Interface mutations in an antibody Fv designed against glycine cleavage system H protein

The target is a bacterial glycine cleavage system H protein: MSDKKYSREHEWVETGADGIATIGITVHAQDALGDVVFVDLPEVGRVLAAGEVAGVVESVKAAADVYAPLSGEVTEVNEGLRNDPSLANSDPLGAGWFFRVRPSAPDEFGTLLDEPGYAEFVKSAS

The starting design is an antibody Fv: VH: EVQLQQSGPELVRPGASMKISCKASGYTLDNLDINWVKQSHGKNLEWIGLIMILSGFTSYNQKFKGKATLTVDKSSSTAYMELLSLTSEDSAVYYCARRSPEFFPTPALKYWGQGTTLTVSS VL: QAVVTQESALTTSPGETVTLTCRSSTGAITRRNRANWVQEKPDHLFTGLIGGTSIRLPGVPARFSGSLIGDKAALTITGAQTEDEAIYFCALKTPKQRVFGGGTKLTVL

In silico complex, binder last:
Amino acid sequence: MSDKKYSREHEWVETGADGIATIGITVHAQDALGDVVFVDLPEVGRVLAAGEVAGVVESVKAAADVYAPLSGEVTEVNEGLRNDPSLANSDPLGAGWFFRVRPSAPDEFGTLLDEPGYAEFVKSAS
Amino acid sequence: EVQLQQSGPELVRPGASMKISCKASGYTLDNLDINWVKQSHGKNLEWIGLIMILSGFTSYNQKFKGKATLTVDKSSSTAYMELLSLTSEDSAVYYCARRSPEFFPTPALKYWGQGTTLTVSS
Amino acid sequence: QAVVTQESALTTSPGETVTLTCRSSTGAITRRNRANWVQEKPDHLFTGLIGGTSIRLPGVPARFSGSLIGDKAALTITGAQTEDEAIYFCALKTPKQRVFGGGTKLTVL
């Protein structure tokens, strides 16, 4: 059962038992981008504010910002993704994760969409 | 259709503060960010900053930190920009603008308000 | 800070193809700059035309296209029409900000 939450900027968020949030891009986002060839990830230790640009993803066709869906300190980045950006296409919800944060503002979780809410958001934008 | 309706023109004296409103309507009215842009009489456009409607997060052009303050009323889908300590250099037309969220991954500002003319007399 | 430079004015005729360009003082424009184009018509009527370098936004006629040409971003109007007379701004996006060009006044005679 998915426990992922979603931003309107097409990031997913999944919180582990230790309270650390893992962040990546959605299936919709990687599909719209096409073949990902480069990622720019935040530095470990950087303190992000929700809505701040945390990184960039670049495909053969386009580039997009990756926003921080939650405020917090970056605890880890996916070096595997940096070395093989195609993981963002092949496994966007798993091995294609981007970075992890320790959330600093618990009330921000209420701004995120659940899976049905995100599906409706994507559909209603058309 | 998405529309952004701004408050009307203002004539103010130096040193005053003023607040411009930007009310969003249409079926995409409660998403994403509101951007603010200044147009000076030389036709120059300058990005002031943005506010994320749902989270309230703000990001400012460094030039406008301390000059502009962005806020949002989520219940009415209205964003506000307050300009502080006005001088004649603040006389301009100010716009709010939004991205077109249905066209990811483009961050282009598709929808613009009608503009608010600010005149600061000396 | 980057300075974004555009032609100050261009003149074309109905049916002609015209290309407006956008250059950055910091170097070549790439896809990461996400060049975008905005049209200003009289009475401060702004609308976005192109985003992400080449993506046509909703309701924008097919005669408008965006591209990279050499080190510059370009807006091409193929078969210009009299209603295309307007001021066109390019803008570049970086993680930190948006920077607008000075605008090109296009006259269609």

Numbering is sequential along each chain. Antibody residues are marked heavy or light, and all others belong to the target. Structures and outcomes alike are computed, so every statement about binding is a prediction drawn from a modeled interface.

The site combines exposed acids with small nonpolar surfaces. In CDR-H3, heavy F104 lies among target H10, A29, A32, L33 and A64, while heavy R99 forms a salt bridge with E9. CDR-H2 covers A49, G51 and E52. On the other chain, light R32 pairs with target E58, light R34 and light K93 pair with D65, and light R31 rests against K61. Each mutant is compared with the parent sequence, the best design at that point.

1. Heavy F104L seems to leave predicted affinity intact. Of the phenylalanine's contacts, leucine keeps only target L33, and heavy E102 and heavy P105 also lose packing. Neighboring heavy F103 may compensate, gaining a backbone hydrogen bond to H10 and contact with H28 and A32. The mutation is not retained.

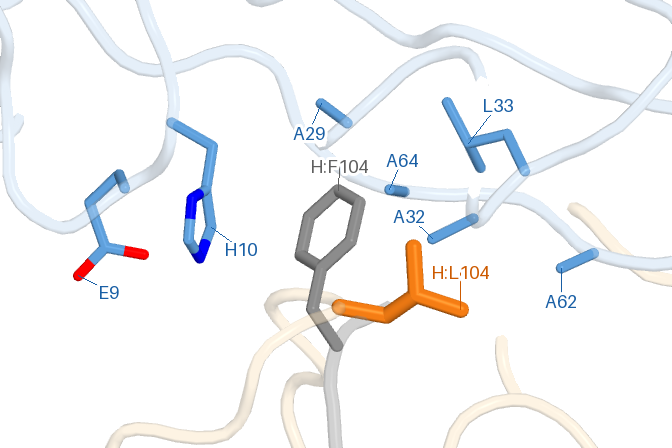
Heavy F104L, with the old side chain gray, the new one orange, and target residues including H10, A29, A32 and L33 blue. These views use one predicted model apiece and draw its polar contacts as dashes; the discussion ignores those that don't recur across predictions.

2. Heavy R99I with light R31W/K93Y/P95F is predicted to be strongly unfavorable for binding, and no reliable complex emerges. Isoleucine and tyrosine cannot reproduce the salt bridges from heavy R99 to target E9 and from light K93 to D65. Lost charge pairing is a plausible cause, although no mutation is isolated here.

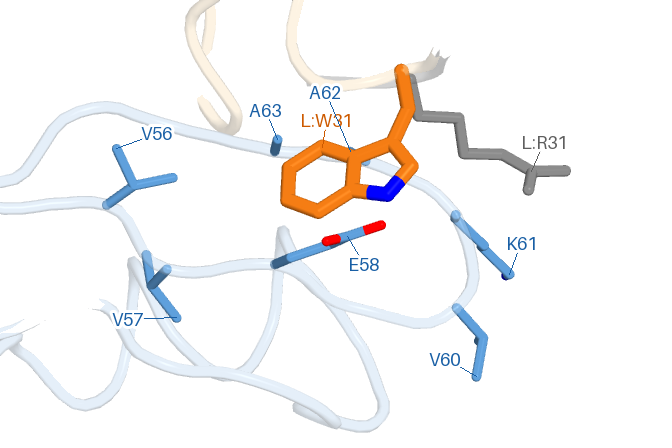
Light R31W, laid onto the parent pose near target E58, V60, K61 and A62.

3. As a variant of the parent sequence, heavy D30E/F104V with light R31Y/R34K is predicted to be a far weaker binder. Its placement on the target is uncertain. Valine may be too short for the surface that heavy F104 covers, and lysine, though still positive, may not reproduce the geometry of light R34 against target A63 and D65.

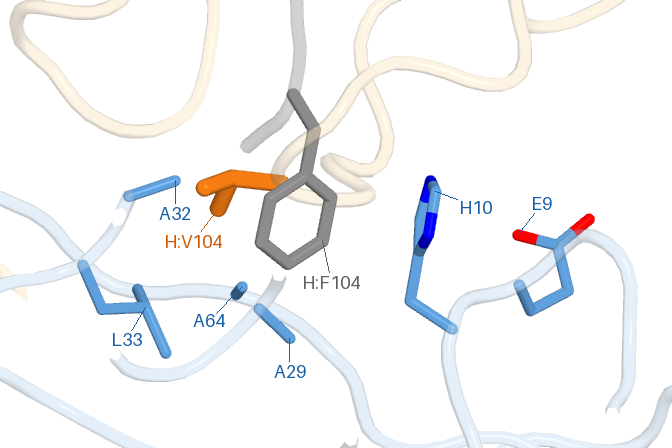
Heavy F104V with target H10, A29, A32, L33 and A64.

4. Heavy E102D is likely a wash for modeled binding. Aspartate contacts target A125 just as glutamate does, suggesting that this CDR-H3 position tolerates a slightly shorter acid. The parent sequence keeps its glutamate.

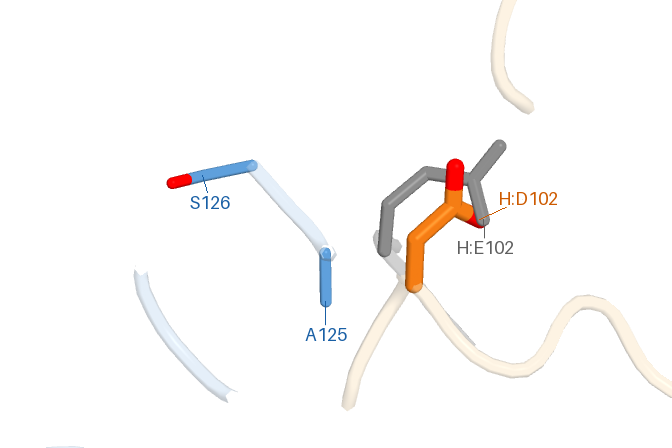
Heavy E102D with target A125 and S126.

5. With heavy R99F, the antibody is expected to bind far more poorly than the parent sequence. Phenylalanine cannot form the arginine's salt bridge with target E9, and the mutant has no dependable bound arrangement. As a lone mutation, it shows that the position matters, probably through that charge pair.

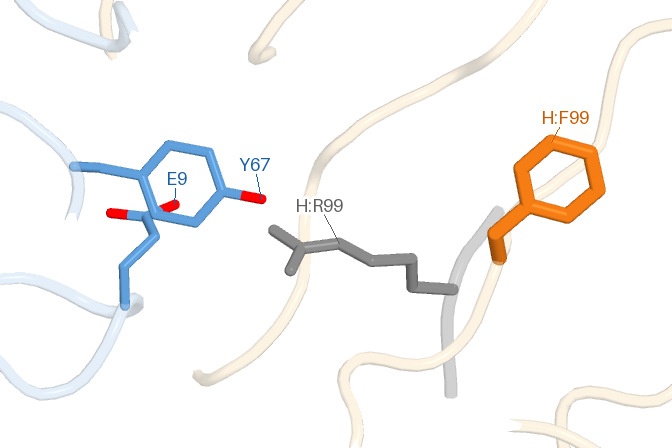
Heavy R99F, laid onto the parent pose near target E9 and Y67.

6. Heavy L32A/F103I with light R31V seems to enhance predicted affinity. In CDR-L1, the arginine meets only target K61, a like charge, whereas valine fits against E58, K61 and A62. Heavy P101 also gains a backbone hydrogen bond to H10, though neither new heavy residue holds a steady contact. Less repulsion and closer packing may contribute, but the credit cannot be divided. This mutant becomes the parent sequence.

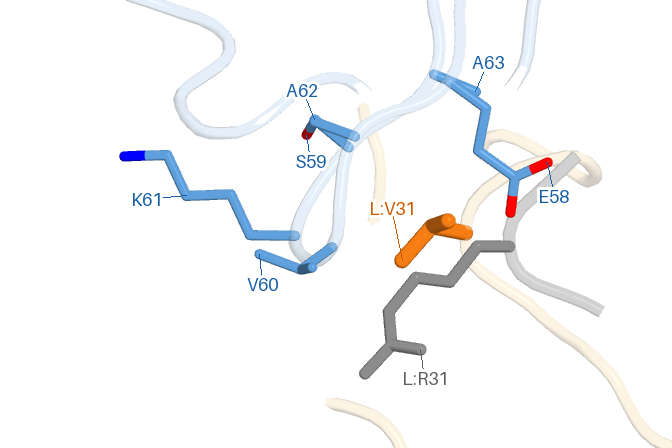
Light R31V with target E58, K61 and A62.

7. Heavy E102G is computed to be highly unfavorable for binding. In the parent sequence, glutamate lies against target F121 and A125, while the glycine mutant cannot be placed with confidence. Removing the side chain presumably costs that packing and may make CDR-H3 too flexible.

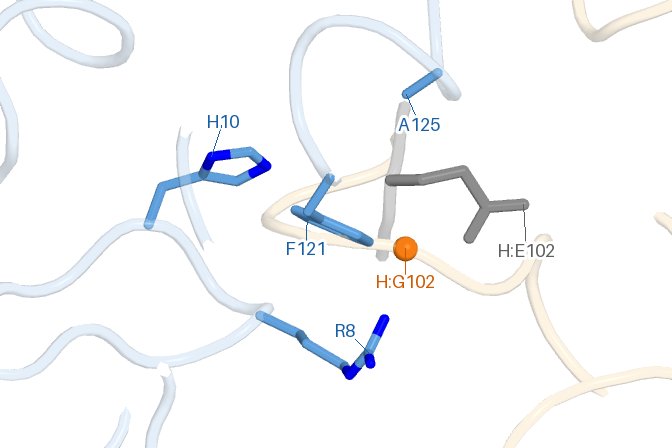
Heavy E102G, laid onto the parent pose near target H10, F121 and A125.

8. Relative to the parent sequence, heavy L29F/N31D/P101S with light V31T is a much weaker predicted binder. The mutated CDR-H1 residues only graze the target in the parent, but heavy P101 bonds to H10 through its backbone and light V31 sits against E58, K61 and A62. Without a trustworthy structure of the mutant, the loss cannot be traced to any of them.

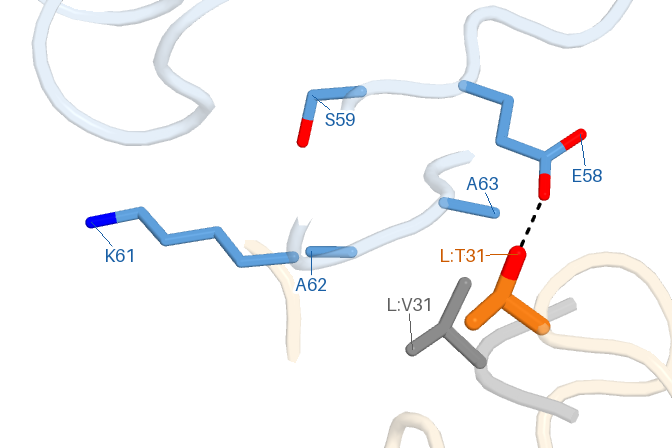
Light V31T with target E58, S59, K61 and A62.

9. Heavy N31L/F57H/T106M with light R34F is likely a large setback for modeled binding. Light F34 touches target A63, A64 and D65 but cannot make the arginine's salt bridge, which may leave the acid covered and poorly compensated. Heavy H57 preserves contact with A49 and E52, and heavy M106 finds no steady partner. Elsewhere, heavy S55 loses its packing with A50, as does light V31 with K61.

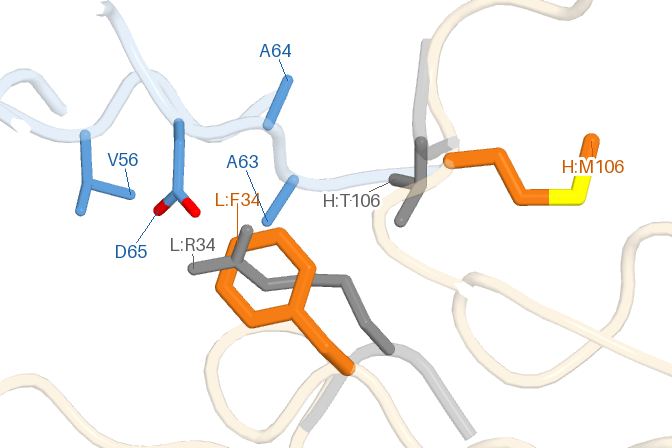
Light R34F and heavy T106M with target V56, A63, A64 and D65.

10. With heavy M52N, the antibody is expected to be a better binder than the parent sequence. In CDR-H2, methionine rests on target G51, whereas asparagine only brushes A50 and G51, so the contacts do not explain the gain. A smaller, polar residue may simply be easier to accommodate beside this stretch of backbone. The mutation is carried forward.

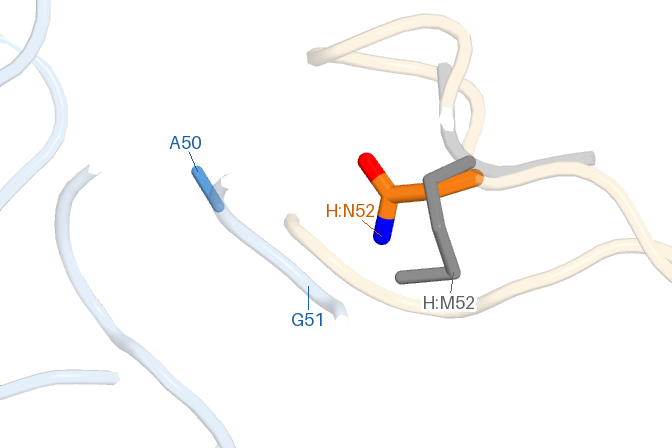
Heavy M52N with target A50 and G51.

11. Heavy A32H/N52M/E102W/F104W seems to diminish predicted affinity. Both tryptophans keep their predecessors' packing, heavy W104 adds a hydrogen bond to the backbone of target E9, and heavy D30 gains a salt bridge with R8. However, heavy R99 loses its packing against Y67, and heavy P101 its bond to H10. These losses, together with the reversal of heavy M52N, may outweigh the additions.

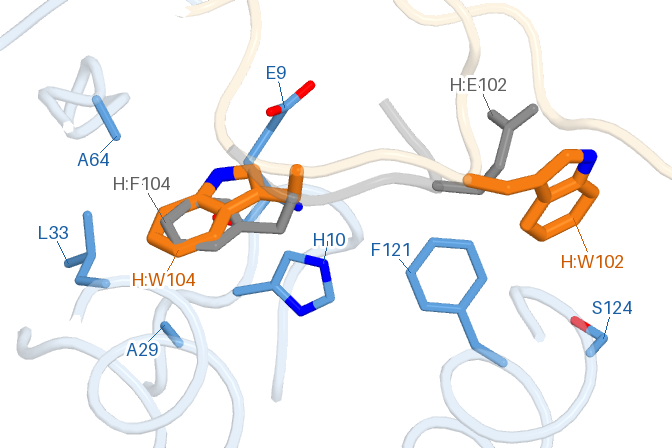
Heavy E102W/F104W with target E9, H10, L33 and F121.

12. Heavy F57R/E102R/I103K is predicted to be very unfavorable for binding, and yields no convincing complex. It replaces the ring lying on target A49 and E52 and reverses the charge beside F121 and A125. Although the target is acidic, added positive charge apparently does not help indiscriminately.

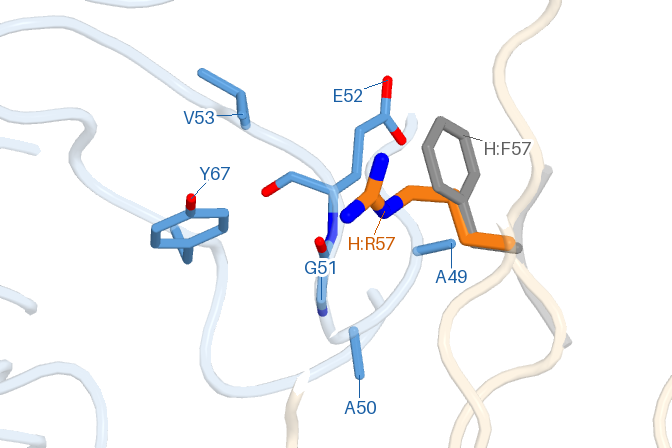
Heavy F57R, laid onto the parent pose near target A49, G51 and E52.

13. As a variant of the parent sequence, heavy F57T/R99Y/F104L is computed to be a far weaker binder. Threonine scarcely reaches target A49, and tyrosine gives up the arginine's salt bridge with E9 and hydrogen bond to Y67. Heavy S55 also releases A50. Leucine still meets H10, A29 and A32 and is tolerated in mutant 1, so the other two mutations are the likelier causes.

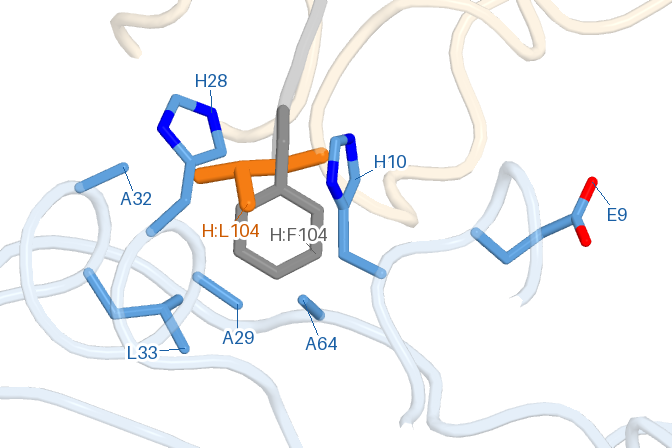
Heavy F104L with target H10, H28, A29 and A32.

14. Heavy L54E/F104G with light R32S is likely a major setback for predicted binding. Glycine vacates the surface around target A29, A32 and L33, while serine loses the salt bridge with E58. The antibody shifts on the target, and heavy E102 parts from A125 and light V31 from E58. Removing anchors from both chains at once probably accounts for the movement.

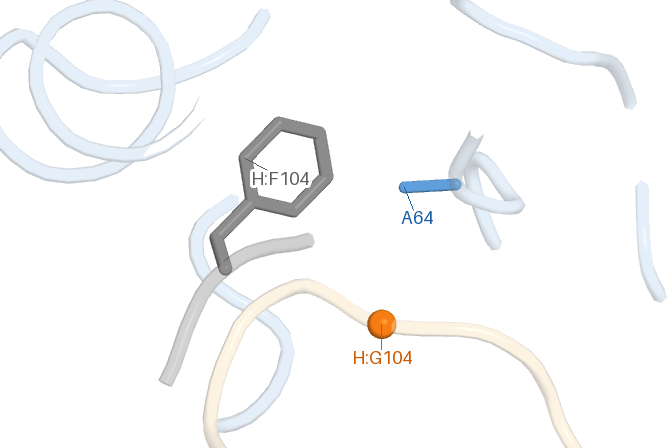
Heavy F104G near target A64, with the parent antibody laid onto the mutant's pose.

15. With heavy D30T/P101S/F104L/K110R, the antibody is expected to bind better than the parent sequence. Serine keeps the backbone bond to target H10 and adds a hydrogen bond to E9, which proline cannot donate. Leucine covers A29, A32 and L33, while heavy T30 only skims R8 and heavy R110 has no steady target partner. Heavy E102 gains a backbone bond to H10, heavy P105 meets E9, and heavy L54 reaches T111. A better seated CDR-H3 is a reasonable inference, though no mutation is isolated. All four enter the parent sequence.

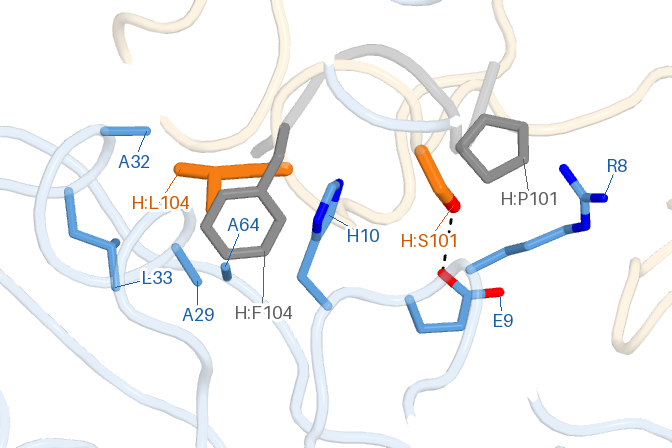
Heavy P101S/F104L with target E9, H10, A29, A32 and L33.

16. Heavy F57Y seems to leave computed affinity about where it is. Tyrosine lies on target A49 and E52 as phenylalanine does, suggesting that the ring does the work and the hydroxyl adds little. The parent sequence is unchanged.

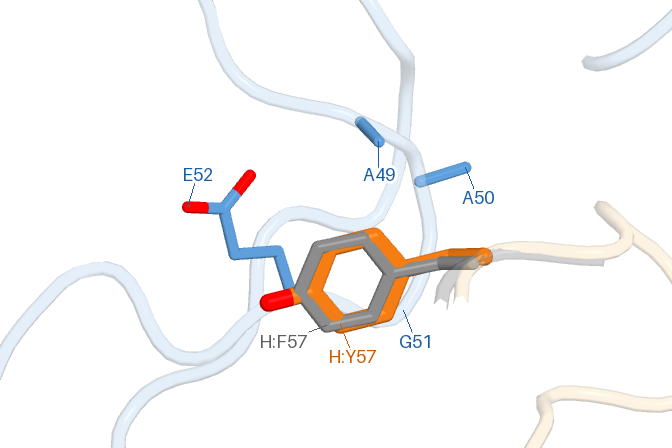
Heavy F57Y with target A49, A50, G51 and E52.

17. Heavy A32H/T106G/A108V is predicted to be markedly unfavorable for binding. None of these positions has more than a glancing contact before or after. Yet heavy S101 loses its hydrogen bond to target E9, heavy E102 its backbone bond to H10, and heavy L104 its contact with L33. The mutations probably reshape CDR-H3, and new packing against H10, A62 and A63 does not appear to compensate.

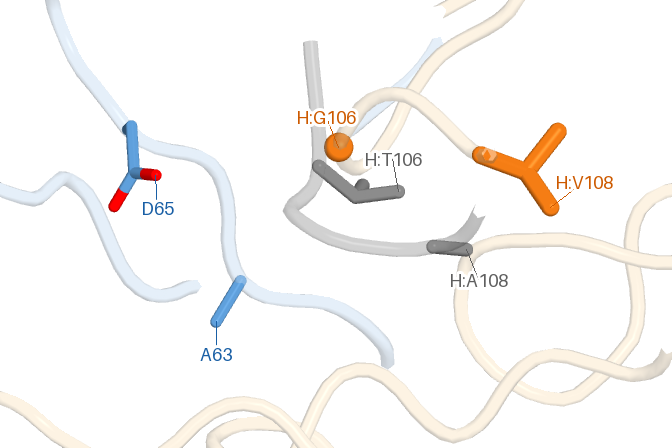
Heavy T106G/A108V with target A63 and D65.

The best design overall is mutant 15, which is predicted to bind far better than the starting design and has a confidently modeled interface. It carries heavy D30T/L32A/M52N/P101S/F103I/F104L/K110R and light R31V.

Its sequence is: VH: EVQLQQSGPELVRPGASMKISCKASGYTLTNADINWVKQSHGKNLEWIGLINILSGFTSYNQKFKGKATLTVDKSSSTAYMELLSLTSEDSAVYYCARRSSEILPTPALRYWGQGTTLTVSS VL: QAVVTQESALTTSPGETVTLTCRSSTGAITVRNRANWVQEKPDHLFTGLIGGTSIRLPGVPARFSGSLIGDKAALTITGAQTEDEAIYFCALKTPKQRVFGGGTKLTVL

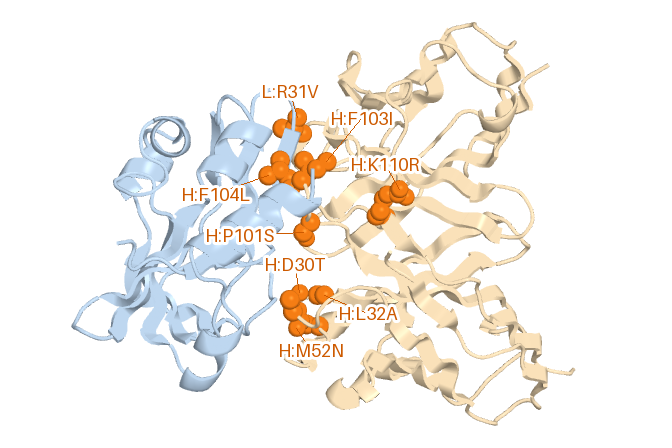
The final complex, with the target pale blue, the antibody pale orange, and side chains that differ from the start as orange spheres.

The predictions favor a binder that meets the target's acids with well placed basic side chains: heavy R99 at E9, light R32 at E58, and light R34 and light K93 at D65. Of these, only heavy R99 is tested alone. They also favor a CDR-H3 that hydrogen bonds along the target, with heavy S101 reaching E9 and the loop backbone engaging H10, H28 and D65.

For packing, the predictions favor leucine or phenylalanine at heavy 104 against target A29, A32 and L33, phenylalanine or tyrosine at heavy 57 against A49 and E52, and glutamate or aspartate at heavy 102 beside A125. Asparagine is preferred to methionine at heavy 52, and a compact valine at light 31 appears to suit the surface around K61. They disfavor trading the salt bridges for uncharged residues, introducing glycine into CDR-H3, and adding positive charge at packing positions, although much of that evidence comes from combined mutations.